# Shaping a nanobody against a Myxococcales cupin domain protein

The starting design is a 115-residue nanobody that lies across several strands of its target, a cupin domain protein from Myxococcales, using all three CDR loops and part of its framework. All structures and binding effects described here come from computational prediction, with no laboratory measurement behind them.

Target sequence: MNEPLEITPETFHGWQLDPIIDELLASEPTSREGKSARTLAKTPALTVVLTVLRQGQQLHEHRAPAPALVVPLRGEVVFEHDNESATVGVDGRQVLAMGQGQTHRVEARTDSAFLLVLGPRQ

Starting nanobody sequence: QVQLVESGGALVQPGGSLRLSCAASGFTGNADFMRWYRQAPGKEREWVAGMMVIFGDISYEDSVKGRFTISRDDARNTVYLQMNSLKPEDTAVYYCNVESYLQYWGQGTQVTVSS

Residues are numbered sequentially along each chain, without an antibody numbering scheme.

In CDR1, D32 hydrogen-bonds to target T39, while T28 and N30 bond to target E3 and K42, respectively. In CDR2, F55 rests among target T51, L59, H62, F114 and L116, and D57 forms a salt bridge with target K35. In CDR3, Y101 lies against the target's N-terminus and R38. Framework residues Y37 and W47 meet target R32 on a helix.

## 1. Y101W

The first mutant, Y101W, outperforms the starting design in silico. Tryptophan retains the tyrosine's contacts with target M1, N2, E3, P4 and R38 and its hydrogen bond to the target T39 backbone, and it also reaches target L40. Elsewhere, binder L102 meets target N2, while binder N30 loses its bond to target K42.

The larger indole ring probably covers this surface more fully while still offering a hydrogen bond donor. Y101W is carried forward.

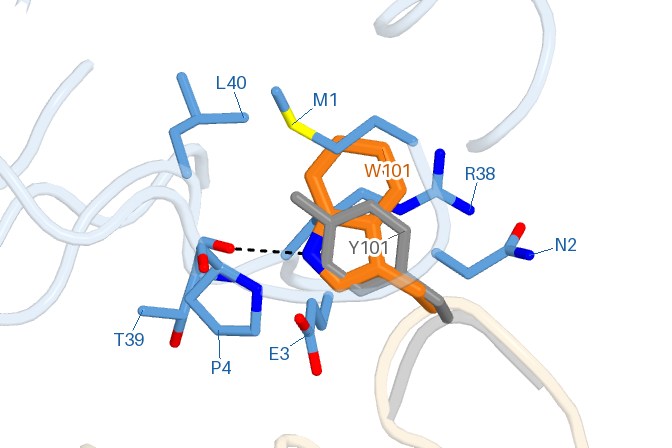
Y101W beside target M1 to P4 and R38 to L40, with the old side chain gray, the new one orange and target residues blue. Here and below, any dashes link polar atoms that lie close in one sampled model; the discussion ignores those that don't recur across predictions.

## 2. N30D+D57Q+W101R

N30D+D57Q+W101R is computed to be unfavorable relative to the best design so far. Binder D30 gains a salt bridge with target K42, but neutral Q57 gives up the one with target K35. At binder position 101, arginine touches only target M1 and N2 and loses the backbone hydrogen bond.

These losses may outweigh the new charge pair, although the three effects cannot be separated here. The mutant is set aside.

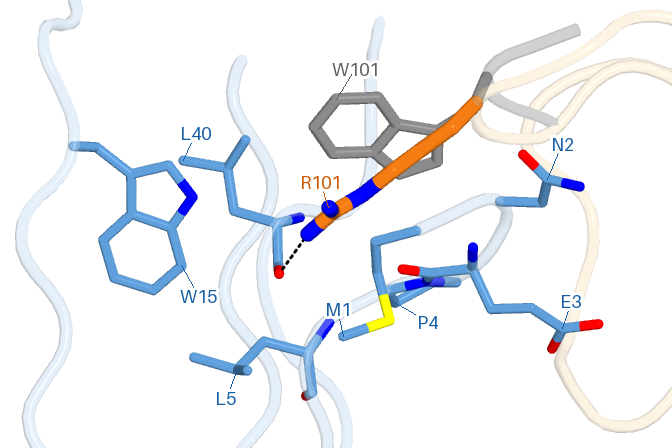
W101R with target M1 to L5, W15 and L40.

## 3. N30D+F55D+D57P

Combining N30D+F55D+D57P is predicted to diminish binding. The nanobody adopts a different pose, in which neither D55 nor P57 keeps a stable contact and D30 only grazes target H62.

A carboxylate is a poor match for the largely hydrophobic site that held F55, and proline cannot reproduce the polar side-chain interactions of D57. Either change could dislodge CDR2. The best design so far is unchanged.

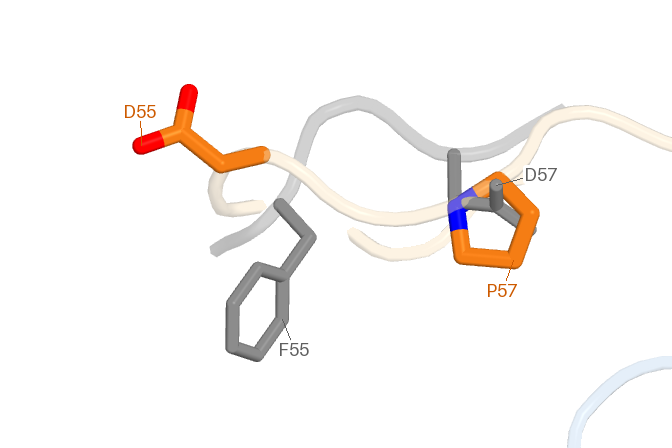
F55D+D57P with the old binder laid onto the new pose, where no target residue is close enough to draw.

## 4. D32K+G56H

The D32K+G56H mutant underperforms by a wide margin in silico and is dropped. It cannot be placed reliably on the target, so its contacts are unknown.

Beforehand, binder D32 lies against target A37 and R38 and hydrogen-bonds to target T39, whereas binder G56 has no lasting contact. Lysine would remove hydrogen bond acceptors and put a positive charge beside the target arginine. That is a plausible cause, though replacing a flexible glycine could also strain CDR2.

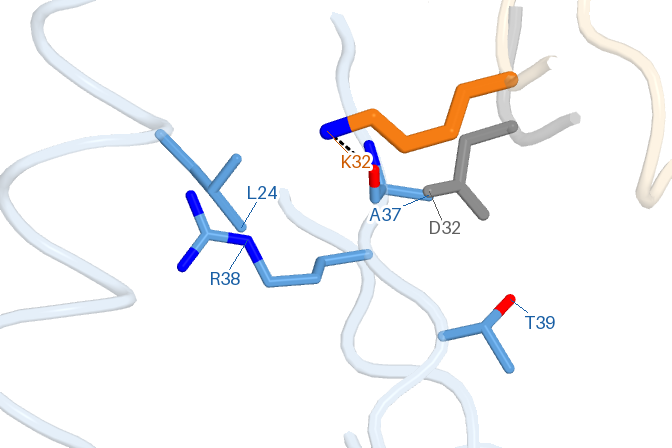
D32K with target L24, A37, R38 and T39.

## 5. L102I

L102I leaves predicted binding essentially unchanged. The leucine's contact with target N2 disappears, while binder M52 and I54 pick up contacts with target L59 and L118, respectively. These small shifts may cancel, or the lost contact may simply matter little. Leucine stays in the best design so far.

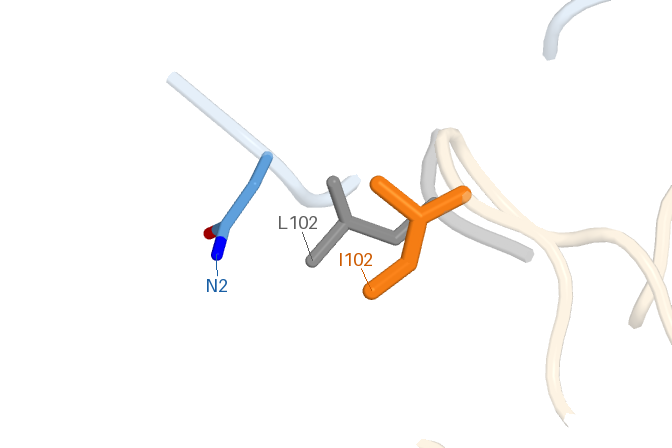
L102I next to target N2.

## 6. W101H

W101H is computed to be strongly unfavorable and is not retained. No dependable binding arrangement emerges for this mutant.

Tryptophan stretches from the target's N-terminus to its R38 and L40. Histidine is also aromatic and can donate a hydrogen bond, but its smaller, more polar ring presumably cannot supply the same packing.

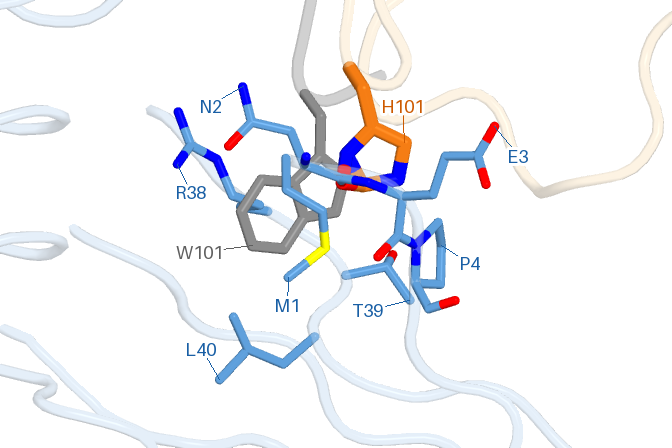
W101H among target M1 to P4, R38, T39 and L40.

## 7. F55Y

The substitution F55Y is predicted to boost binding. Tyrosine adds a hydrogen bond to target T51 and still rests against target T51, L59, H62 and L116. Its contact with target F114 is lost, as are those of binder F33 with target K35 and A37.

The site mixes hydrophobic and polar groups, so a ring tipped with a hydroxyl appears to suit it. F55Y joins Y101W in the best design so far.

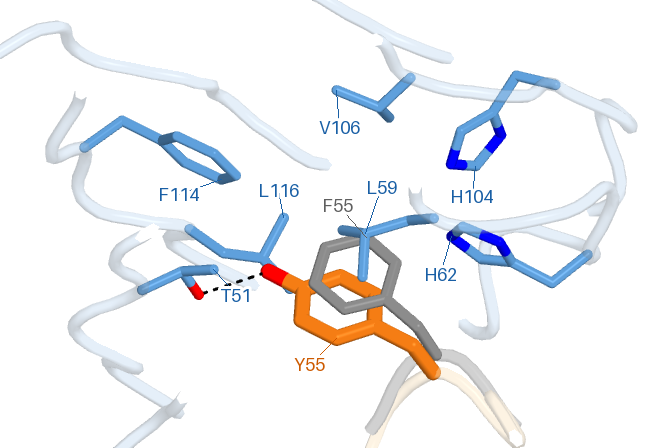
F55Y surrounded by target T51, L59, H62, H104, V106, F114 and L116.

## 8. E99D+S100K+L102I

With E99D+S100K+L102I, predicted binding diminishes sharply. Binder positions 99 and 100 only skim the target before and after, and I102 loses contact with target N2. Other contacts shift both ways: binder W47 leaves target R32, for example, while binder S59 bonds to target K35.

These changes do not explain so large a drop. L102I was neutral alone in an earlier design, which casts suspicion on the other two substitutions or on the combination. None is kept.

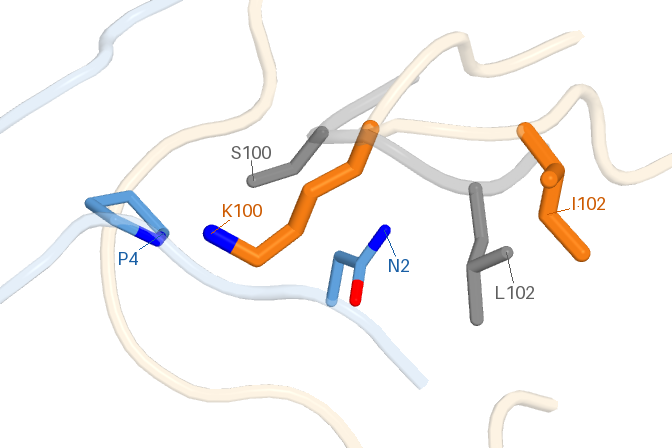
S100K+L102I near target N2 and P4.

## 9. N30D+G56R+L102T

N30D+G56R+L102T outperforms the best design so far in silico. Binder D30 turns a simple contact with target K42 into a salt bridge. Binder R56, like the glycine before it, finds no stable partner, and T102 only brushes target N2.

The charge pair is the most visible explanation, but no mutant tests N30D alone. Its presence in two unfavorable mutants shows how little a combined result can say about one member. All three substitutions are carried forward.

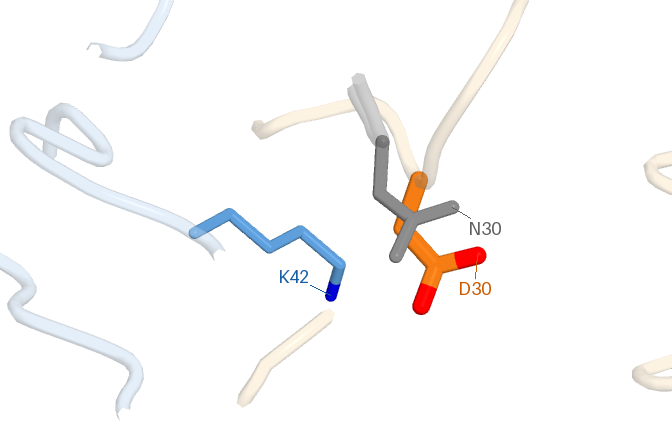
N30D beside target K42.

## 10. G29S+F33G

The CDR1 pair G29S+F33G is computed to be favorable. Binder S29 makes only glancing contact with target P4, and removing the F33 ring sacrifices a contact with target S36. Elsewhere, binder T28 bonds to target E3, binder Y37 and S59 meet target E28 and E33, respectively, and binder I54 leaves target L118.

The gains lie mostly away from the substituted positions, suggesting that the altered loop lets the nanobody settle differently. Both substitutions are kept, with their separate contributions unknown.

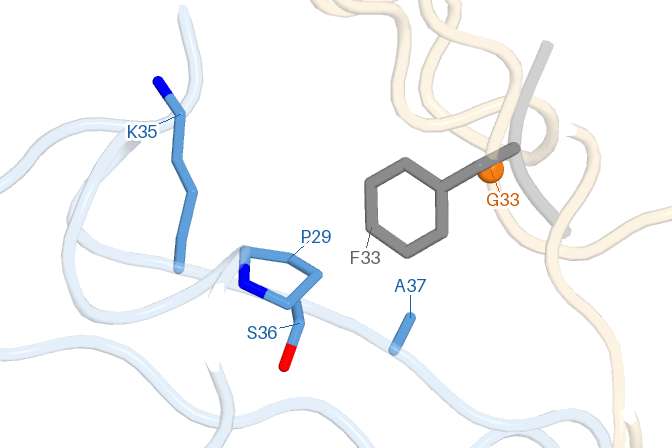
F33G with target P29, K35, S36 and A37.

## 11. Y55L

Y55L underperforms in silico. Leucine still touches target T51 and L59, but it cannot hydrogen-bond to the threonine and no longer reaches target H62 or L116.

Hydrophobicity alone seems insufficient. Taken with the phenylalanine comparison, this suggests that the ring provides reach and the hydroxyl adds a polar anchor. Tyrosine stays.

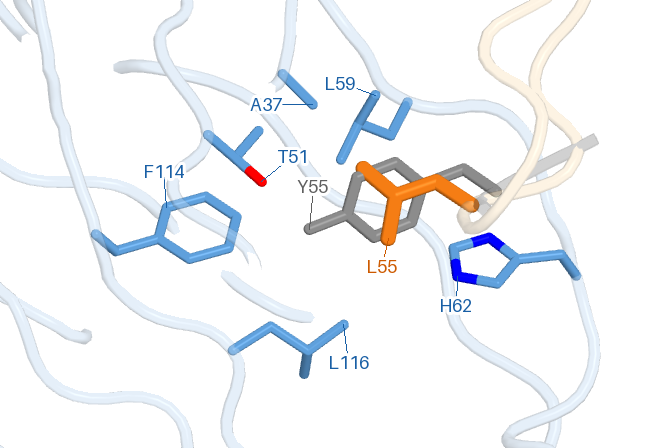
Y55L among target A37, T51, L59, H62, F114 and L116.

## 12. S100T

The computed effect of S100T is about neutral. In the best design so far, binder S100 makes a backbone hydrogen bond to target R38, whereas threonine only grazes target N2 and R38. Losing that bond has no evident cost, so it may contribute little. Serine is retained.

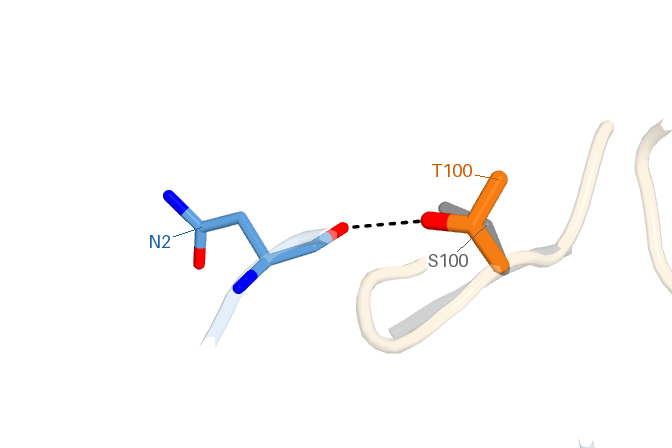
S100T near target N2.

## 13. D57G+W101F

D57G+W101F is predicted to diminish binding greatly, and the mutant is discarded. Its position on the target is too uncertain for contacts to be read.

Glycine removes the side chain that pairs with target K35 and bonds to target H60. Phenylalanine offers less surface than tryptophan, which by now also reaches target I20, and has no side-chain donor. Two separate anchors are probably weakened at once, though their shares are unresolved.

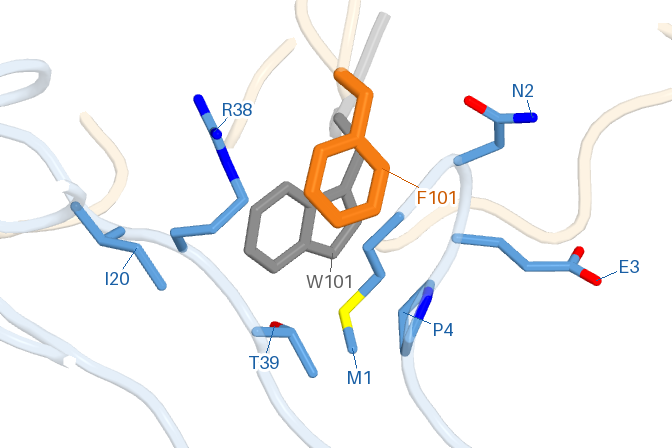
W101F laid onto the earlier design's pose, with target M1 to P4, I20, R38 and T39.

## 14. W101P

W101P is computed to be unfavorable. Proline keeps contact with target N2, E3 and R38 but loses target M1, P4, I20 and L40, along with the bond to the target T39 backbone.

Its compact ring has no hydrogen bond donor and apparently leaves much of the site uncovered. The substitution is not adopted.

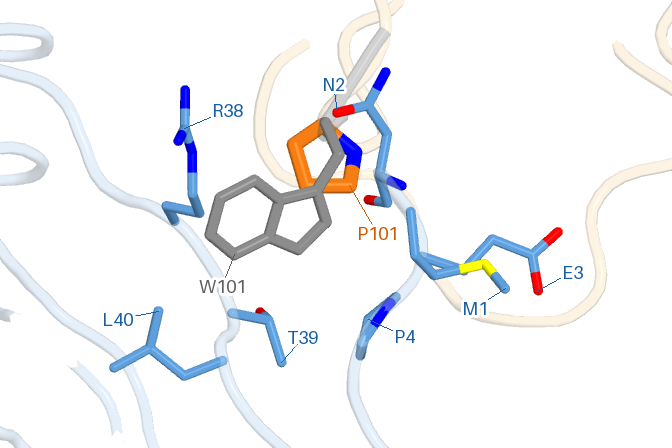
W101P with target M1 to P4 and R38 to L40.

## 15. D32I

The D32I mutant heavily underperforms the best design so far in silico. Isoleucine still lies against target A37 and R38, but the aspartate's salt bridge with target R38 and hydrogen bonds to target T39 vanish. Binder T28 and W101 also lose contacts.

This single substitution suggests that filling the space is not enough and that the carboxylate matters, consistent with D32K+G56H. Aspartate remains.

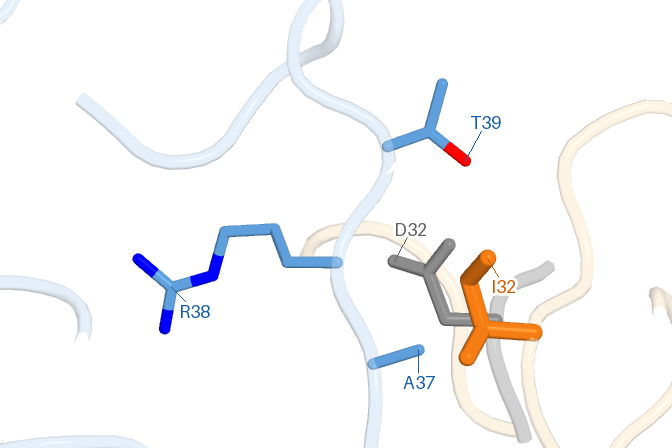
D32I against target A37, R38 and T39.

## 16. W101R

On its own, W101R is predicted to diminish binding. Arginine hydrogen-bonds to the backbone of target T39 and L40, yet its packing shrinks to target N2, E3 and R38. It also brings its positive charge close to that target arginine.

Lost packing and charge repulsion probably outweigh the added hydrogen bonding, and the mutant is set aside.

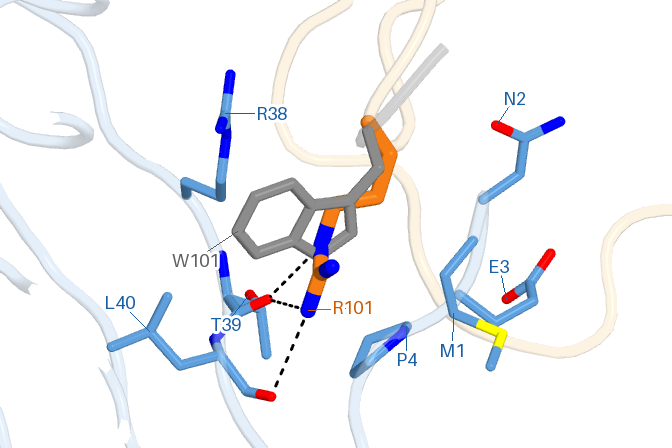
W101R beside target M1 to P4, R38, T39 and L40.

## 17. W101E

W101E underperforms in silico, so tryptophan stays. Glutamate touches only target N2 and E3, with no salt bridge to target R38 and no bond to the target T39 backbone.

Since both charges are unfavorable here, broad packing appears to matter more than charge. The contacts do not explain why histidine fares worse still than glutamate, arginine or proline, although it was tried in an earlier design.

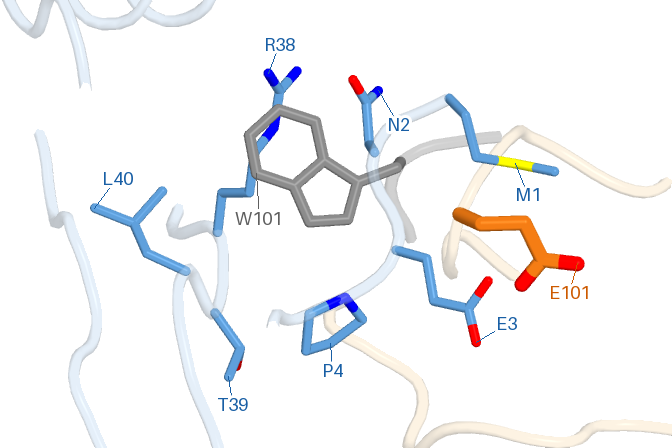
W101E among target M1 to P4 and R38 to L40.

## The final design

The best design overall is mutant 10, which carries G29S+N30D+F33G+F55Y+G56R+Y101W+L102T. It far outperforms the starting design in silico, and its interface is predicted with confidence.

Final nanobody sequence: QVQLVESGGALVQPGGSLRLSCAASGFTSDADGMRWYRQAPGKEREWVAGMMVIYRDISYEDSVKGRFTISRDDARNTVYLQMNSLKPEDTAVYYCNVESWTQYWGQGTQVTVSS

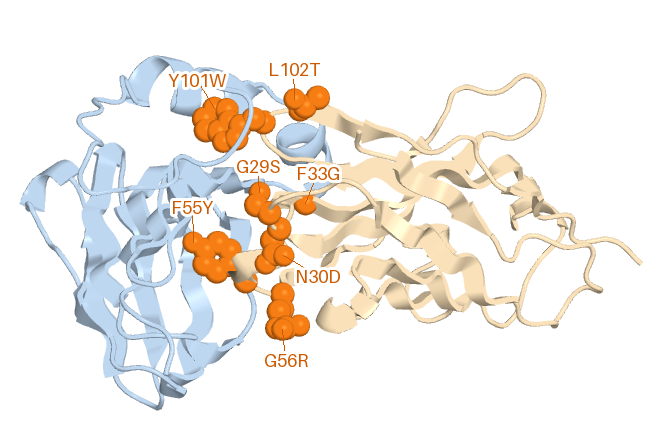
The whole final complex, with the target pale blue, the binder pale orange and side chains that differ from the start shown as orange spheres.

## What this target wants from a binder

The predictions favor an anchor in each CDR. At binder position 32, they favor aspartate, which pairs with target R38 and hydrogen-bonds to target T39. At position 55, they favor tyrosine, whose ring occupies a largely hydrophobic site while bonding to target T51. At position 101, they favor tryptophan, broad enough to span the target's N-terminus, I20, R38 and L40 while bonding to its T39 backbone.

Complementary charges surround these anchors in the model: binder D30, D57 and E99 pair with target K42, K35 and R38, respectively, and binder R35 pairs with target E33. Their individual value is less certain because none was changed alone. Binder positions 100 and 102 tolerate conservative substitutions, and position 33 can do without its ring, at least alongside S29.

The predictions argue against a hydrophobic replacement at binder position 32, leucine at 55, and smaller or charged residues at 101. Combined mutants also advise caution over lysine at 32, aspartate at 55, removing D57, and altering 99, 100 and 102 together. Overall, they favor large aromatic side chains that also hydrogen-bond, supported by acidic residues facing the target's lysines and R38.